# Reshaping a nanobody against a MarR family regulator

The target is a DNA-binding MarR family transcriptional regulator from Streptomyces netropsis.

Target sequence: MTTTATTAPANPDNTAVATQPIGYWSTATSKTVLQYIQSAMARLDITQPHWWVINHVNDSDEGLTRDELRVRLGVFVDNGQEMVGRAADGLLARGWLTADATGRLRLTDTGQEARGLIKERVDGLRAEIHEGIPDEEYVIALSVLQRMIRNVEAKAAQA

Starting nanobody, numbered sequentially along the chain: DVQLVESGGGSVQAGGSLRLSCAASGKSISLLVLGWFRQAPGKEREGVAAGMAVLGKTYYADSVKGRFTVSLDNAENTVYLQMNSLKPEDTALYYCAAIDLESSWLAGLSMLEYWGQGTQVTVSS

This is the structural model for those sequences.
């Protein structure tokens, strides 16, 4: 029985990475990933607010009013009330949404078909961005960021 | 899998205050957008307020601006709705709901939607 005691040297790259600033990499990741997503969605002639409106309406059995959409989605975008309303109006104009007499929005058959095509491309974007990254590593990365936020918030609350 | 439990409902006189709580489990509220919805008998459900802990952003329906405030407590994993200057028309079943930021920002995912069971608020004249 042969015991192999060969170990990789201590990883000096991990040590160097640990000294790097979180703020730079968080900002760079956000800018790079969001720009990639936004460019891909622009080729589909939609924006993120359009996509979020489509999905929230699709997931609602009874449809959603514009006020319900604004409350759910407005915090995601600058000038959120205007952007969400504009997205809903654009989808109505395209015939992807319809409104009943009470103002509840639902997907049309055309909207459901469009959603399916967009979902296929958007699922591909996620796969591209996550390529070579196990789910466990992704969860760890998000957990670390979340814990840093909580540490800072707890410190600020004690001031 | 996110679970939401509302509490803090009750009866108050007009002009009074109540504080609703929404305790989340299964995921940190830092990864959620949490919203408050309400439905009065015989009326359509309406959005009331929303908050995102990470960016400190809030949104309020016009009918409650200046009277209601959303706040978040990461240590308790809980979202609050402070309701001041209550009016009889605020009487409704109030629901907490959450949207998962992890799913929604990737553009390729349906937003997951989690709902609590609701807590009753009754405002008498």
């Amino acid at each position: 029985m042969t015991t192999t005691a060969t170990t990789a040297p201590a990883n000096p790259d991990n040590t160097a990475v640990a000294t790097q600033p979180i703020g730079y990499w968080s900002t760079a990741t956000s800018k790079t990933v969001l720009q990639y997503i936004q460019s891909a969605m622009a080729r589909l002639d939609i924006t993120q607010p359009h996509w979020w409106v489509i999905n929230h309406v699709n997931d609602s059995d009874e449809g959603l009013t514009r006020d319900e959409l604004r409350v759910r989605l407005g915090v995601f975008v600058d000038n959120g009330q205007e952007m969400v309303g504009r997205a809903a109006d654009g989808l109505l104009a395209r015939g992807w949404l319809t409104a009943d007499a009470t103002g509840r929005l639902r997907l049309t058959d055309t909207g459901q078909e469009a959603r399916g095509l967009i979902k296929e491309r958007v699922d591909g974007l996620r796969a591209e961005i996550h390529e070579g990254i196990p789910d466990e590593e992704y969860v760890i990365a998000l957990s670390v960021l979340q814990r840093m936020i909580r540490n800072v918030e707890a410190k600020a609350a004690q001031a | 899998d996110v679970q939401l439990v509302e509490s803090g409902g009750g009866s108050v006189q007009a002009g009074g205050s109540l504080r609703l709580s929404c305790a989340a489990s299964g995921k940190s509220i830092s990864l959620l957008v949490l919203g408050w919805f309400r439905q009065a008998p015989g009326k359509e459900r309406e959005g009331v307020a929303a908050g995102m802990a990470v960016l400190g952003k809030t949104y309020y329906a016009d009918s409650v601006k200046g009277r209601f405030t959303v706040s978040l407590d990461n240590a308790e994993n809980t979202v609050y709705l402070q309701m001041n200057s209550l009016k009889p028309e605020d009487t409704a079943l109030y629901y907490c709901a959450a949207i998962d930021l992890e799913s929604s920002w990737l553009a390729g995912l349906s937003m997951l939607e989690y709902w609590g069971q609701g807590t009753q608020v009754t405002v008498s004249s």

All structures and changes in binding described here come from computation, and none from measurement.

## Round 1: I99Y+L106F

The binder's I99 and L106 lie in CDR3, and their contacts are unknown because the starting design cannot be placed reliably on the target. What do two aromatic replacements do?

Prediction: The modelled interface improves, and this design becomes the parent, the running best. Y99 rests against target R72, while F106 nestles among target I37, V122, L125, R126 and I129. Both rings plausibly add buried surface, but their contributions cannot be separated.

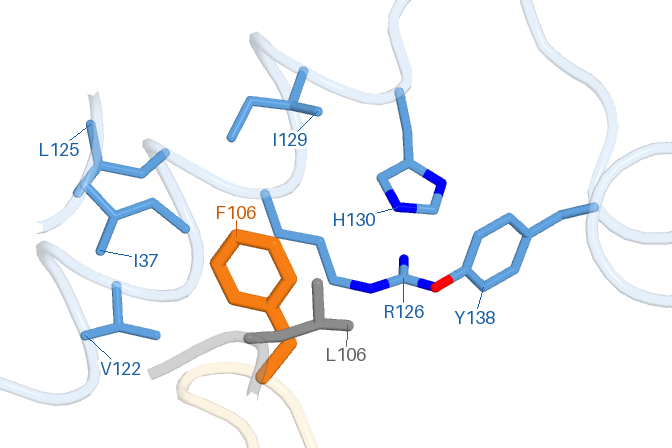
L106F near target I37, V122, L125, R126 and I129, with the old side chain gray, the new one orange and target residues blue. The close-ups each come from a single predicted structure, whose polar contacts are dashed; the text goes by what most predictions agree on, which may be fewer bonds.

## Round 2: Y59Q

In CDR2, Y59 lies against target R70, V71, G74 and Q81. Can glutamine take its place?

Prediction: The variant ranks lower and is dropped. Its placement becomes uncertain, suggesting that the flat ring gives support a flexible amide cannot.

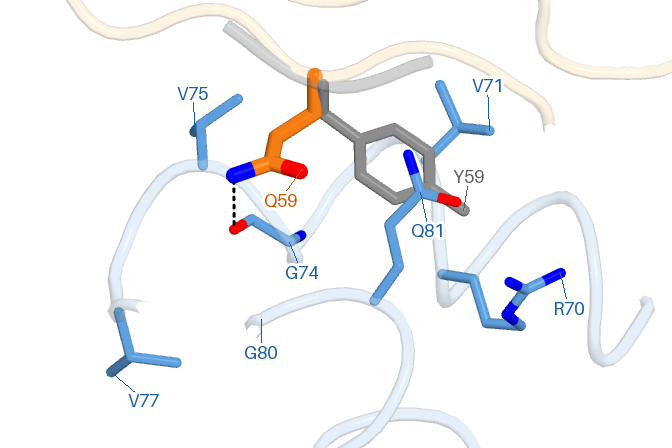
Y59Q with target R70, V71, G74 and Q81.

## Round 3: L109G

L109 in CDR3 leans on target R115 and K119. What happens without its side chain?

Prediction: The replacement is predicted to be helpful and is kept. G109 only grazes target D59, and binder E44 and K65 lose their respective salt bridge to target R104 and hydrogen bond to Q81. The contacts do not explain the gain; glycine may let the loop settle more comfortably.

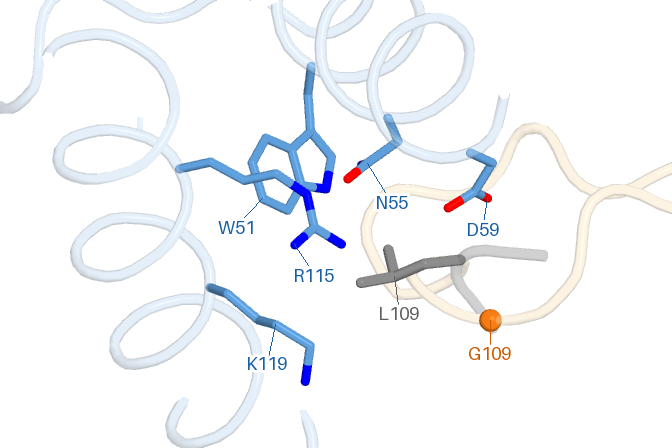
L109G with target D59, R115 and K119.

## Round 4: S103W+E113Y

Within CDR3, S103 touches target F76 and hydrogen-bonds through its backbone to Q48, while E113 forms a salt bridge with target R72. How do larger rings fare here?

Prediction: The modelled interface deteriorates, so the parent stays. W103 contacts target W52 and F76, its backbone now bonding to W52, and Y113 lies against R72 with a hydrogen bond. Binder F37 and L101 lose touch with target E68 and F76, respectively. The missing charge pair or the added bulk could be responsible.

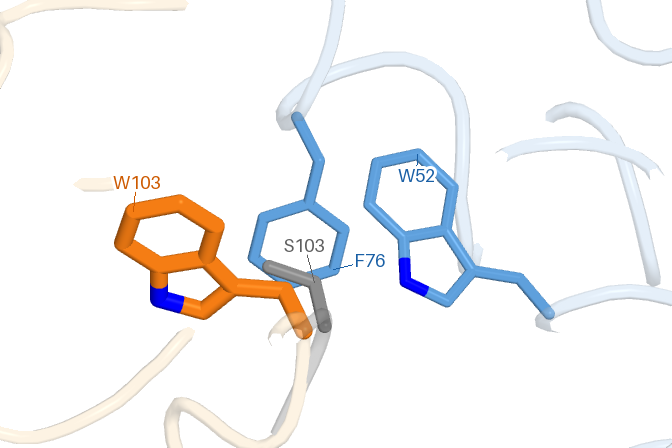
S103W beside target W52 and F76.

## Round 5: S30F

S30 in CDR1 has no lasting contact with the target. What does phenylalanine change?

Prediction: This design ranks higher and becomes the parent. F30 reaches target I149 and E153, although binder F106 lets go of target L125. The ring probably covers nonpolar helix surface beyond serine's reach.

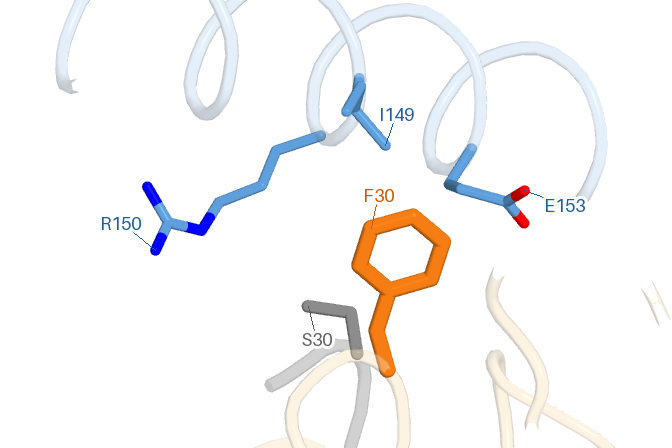
S30F with target I149, R150 and E153.

## Round 6: Y99L

The binder's Y99 rests against target R72. Will leucine serve in that role?

Prediction: The modelled interface deteriorates sharply, and Y99 stays. L99 still meets R72, but binder A50 and Y59 lose their respective contacts with target V71 and G74. An aromatic face can stack against arginine's flat, charged end, which may be what leucine lacks.

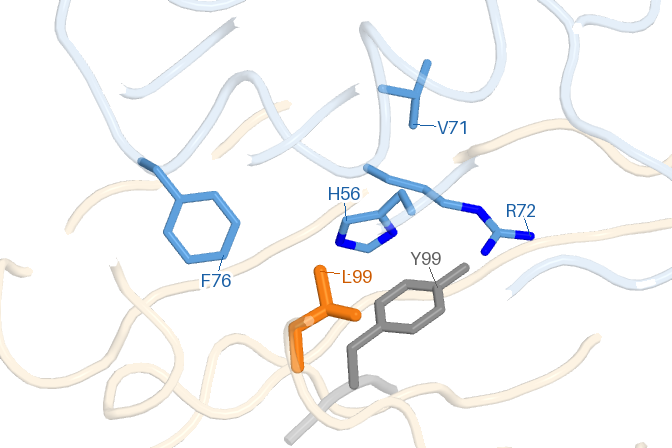
Y99L with target H56, V71, R72 and F76.

## Round 7: S110K

S110 in CDR3 just brushes target D59. What comes of putting a positive charge near this acid?

Prediction: The replacement is predicted to be harmless but brings no gain, and is not kept. K110 also only brushes D59, and binder F30 loses contact with target E153. Nearby opposite charges do not guarantee a salt bridge.

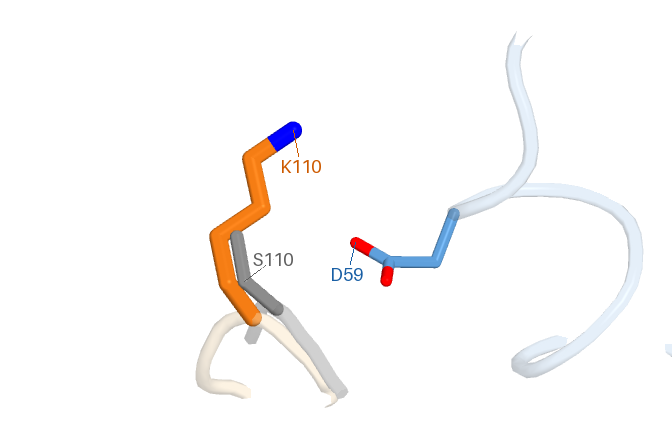
S110K beside target D59.

## Round 8: A107G+E113I

In CDR3, A107 lightly touches target N55, and E113 pairs with target R72. How does the binder respond to glycine and isoleucine?

Prediction: It ranks far lower, leaving the parent in place. G107 holds no contact, I113 hardly reaches R72, and binder F37 parts from target V71. The lost salt bridge is a likely cause, though the paired replacements leave that open.

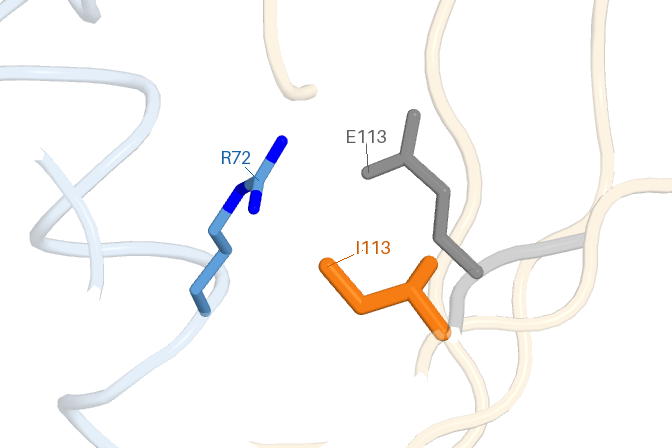
E113I beside target R72.

## Round 9: A107G+M111S

A107 again skims target N55. M111, also in CDR3, presses on target H56 and makes a backbone hydrogen bond to D59. What if both shrink?

Prediction: The pair is predicted to be harmful and is discarded. G107 has no stable partner, and S111 only skirts target H56, D59 and R72. Serine may be too short to fill methionine's space, but glycine could share the blame.

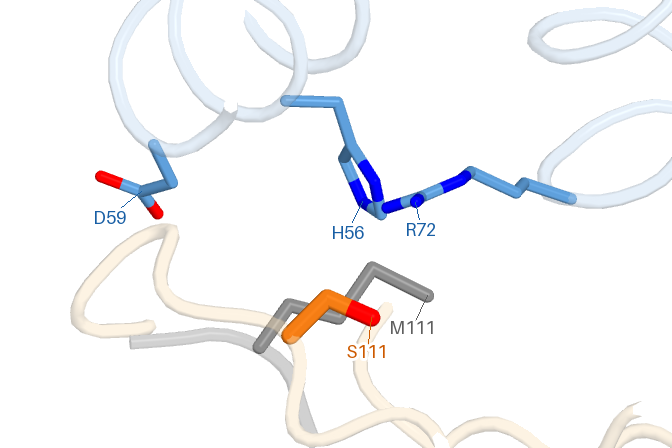
M111S with target H56, D59 and R72.

## Round 10: Y99I+W105G

Y99 sits against target R72, and W105 in CDR3 against target I37 and Q48. What follows when both rings go?

Prediction: The design ranks much lower and is set aside. The binder shifts on the target, I99 scarcely meets R72, and G105 keeps no contact. Round 6 suggests that losing Y99 could be enough, so this says little about W105.

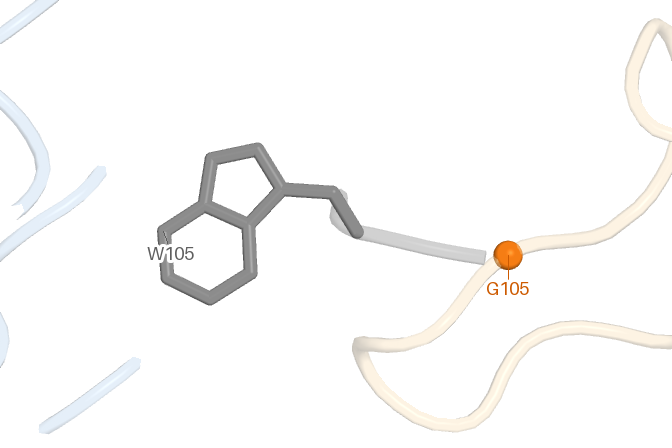
W105G, with no target residue close enough to be drawn.

## Round 11: G35R

G35 in CDR1 makes marginal contact with target V71. How does a long, positive side chain fit?

Prediction: The modelled interface deteriorates, and glycine stays. R35 lies against target R72 and hydrogen-bonds to its backbone, but this brings like charges together. Binder R45 also ends up near R72, so repulsion and crowding probably outweigh the new bond.

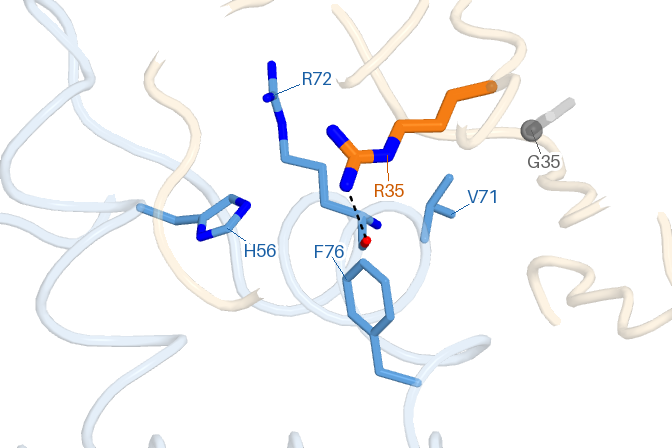
G35R with target H56, V71, R72 and F76.

## Round 12: Y99E

The binder's Y99 contacts the positively charged target R72. Is an acid a suitable substitute?

Prediction: The replacement is predicted to be harmful and is not adopted. E99 touches and hydrogen-bonds to target H56 instead of pairing with R72, and binder W105 leaves target I37 and Q48. A polar contact apparently cannot make up for the ring.

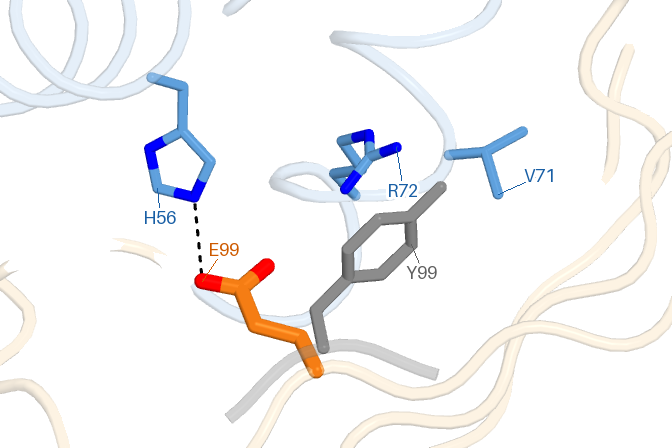
Y99E with target H56, V71 and R72.

## Round 13: Y99V

With Y99 still against target R72 in the parent, what does the compact valine do there?

Prediction: The variant ranks far lower, with no dependable placement, and is dropped. Leucine, isoleucine, glutamate and valine all lack an aromatic face, which is the simplest reading of the results at this position.

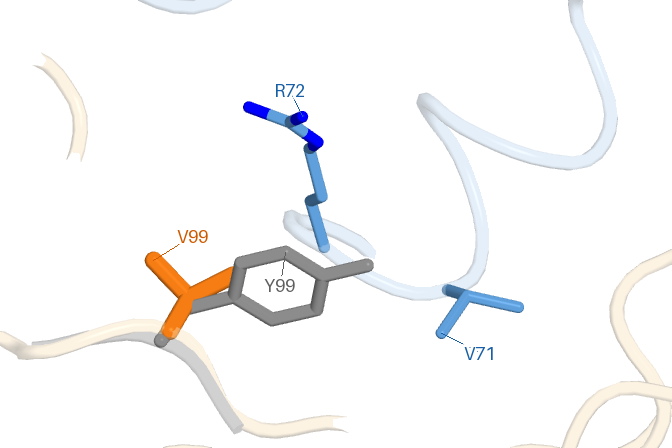
Y99V with target V71 and R72, the variant laid onto the parent's pose.

## Round 14: L101Y+W105G

In CDR3, L101 touches target F76, while W105 lies on target I37 and Q48. What happens when one position gains a ring and the other loses one?

Prediction: The modelled interface improves, and both replacements enter the parent. Y101 contacts target H56 and F76 and hydrogen-bonds to the backbone of R72. G105 has no lasting contact, and binder L55 now reaches F76. Tyrosine's ring and hydroxyl plausibly suit this site, though neither replacement is tested alone. Since W105G is tolerated here, Y99I looks the likelier cause in round 10.

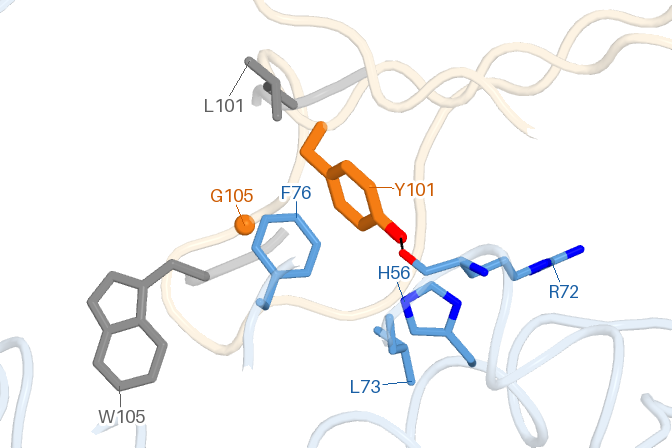
L101Y and W105G with target H56, R72, L73 and F76.

## Round 15: G51A

G51 in CDR2 grazes target V75. What difference does one methyl group make?

Prediction: This design ranks lower, so G51 remains. A51 gets no better hold on V75. Binder L55 loses target F76, and Y59 loses target G74 and its hydrogen bond to Q81. Despite gains at binder D62 and F106, the methyl seems to unsettle CDR2.

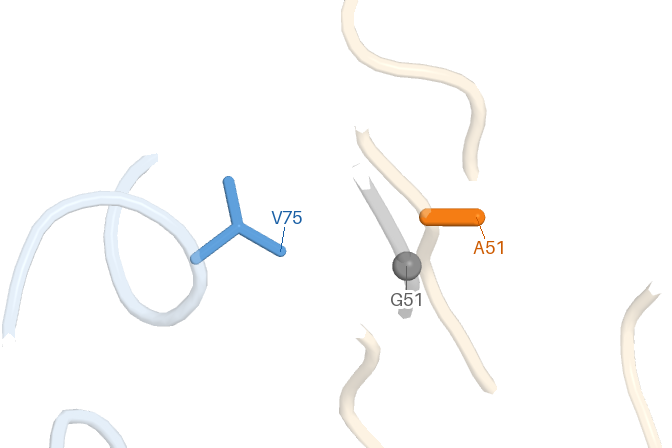
G51A beside target V75.

## Round 16: E102K+A107G

These CDR3 residues touch the target only faintly, E102 at Q146 and A107 at W51 and N55. What do a charge reversal and a glycine bring?

Prediction: The ranking is essentially unchanged, and the parent stays. K102 finds no regular partner, while G107 skims target W51, W52 and N55. This hints that E113I and M111S, more than A107G, drive the losses in rounds 8 and 9, although the parent differs.

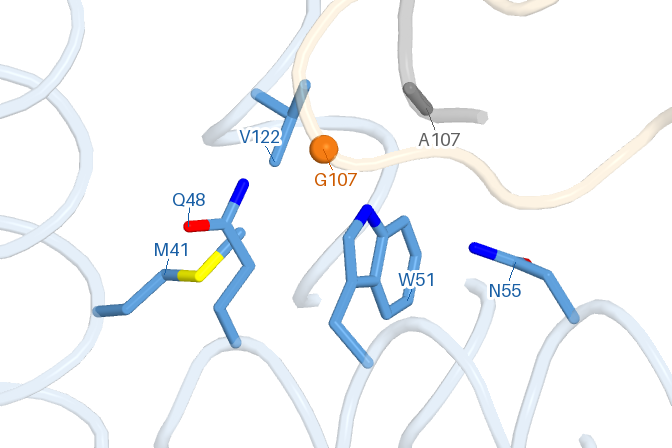
A107G with target Q48, W51 and N55.

## The resulting design

The best design is that of round 14, carrying S30F+I99Y+L101Y+W105G+L106F+L109G. It ranks far higher than the start, and its interface is predicted with confidence.

Final sequence: DVQLVESGGGSVQAGGSLRLSCAASGKSIFLLVLGWFRQAPGKEREGVAAGMAVLGKTYYADSVKGRFTVSLDNAENTVYLQMNSLKPEDTALYYCAAYDYESSGFAGGSMLEYWGQGTQVTVSS

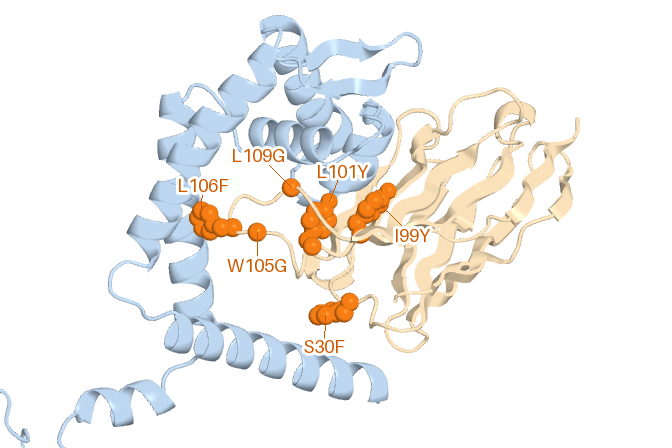
The whole final complex, with the target pale blue, the binder pale orange and side chains that differ from the start as orange spheres.

## What this target wants

The predictions favor a binder built around the target's helical stretch from E68 to F76. Target R72 is central, met by an aromatic ring at binder Y99, an acid at E113 and a backbone-binding tyrosine at Y101. The long, nonpolar M111 joins Y101 against target H56. The evidence is firmest for Y99, since the other three change only in pairs.

The models also favor binder Y59 across target R70, V71, G74 and Q81, and F30 on target I149 and E153. Binder V33, M52 and L55 supply nonpolar cover around target V75 and F76, though they are untested. Glycine suits binder positions 35, 51 and 109. F106 is carried along, but its early contacts do not persist.

The predictions argue against removing the rings at binder positions 59 and 99, placing a positive charge beside target R72, or enlarging G51. They also warn against trusting a single new bond: the salt bridge from binder E44 to target R104 appears repeatedly in designs that rank lower.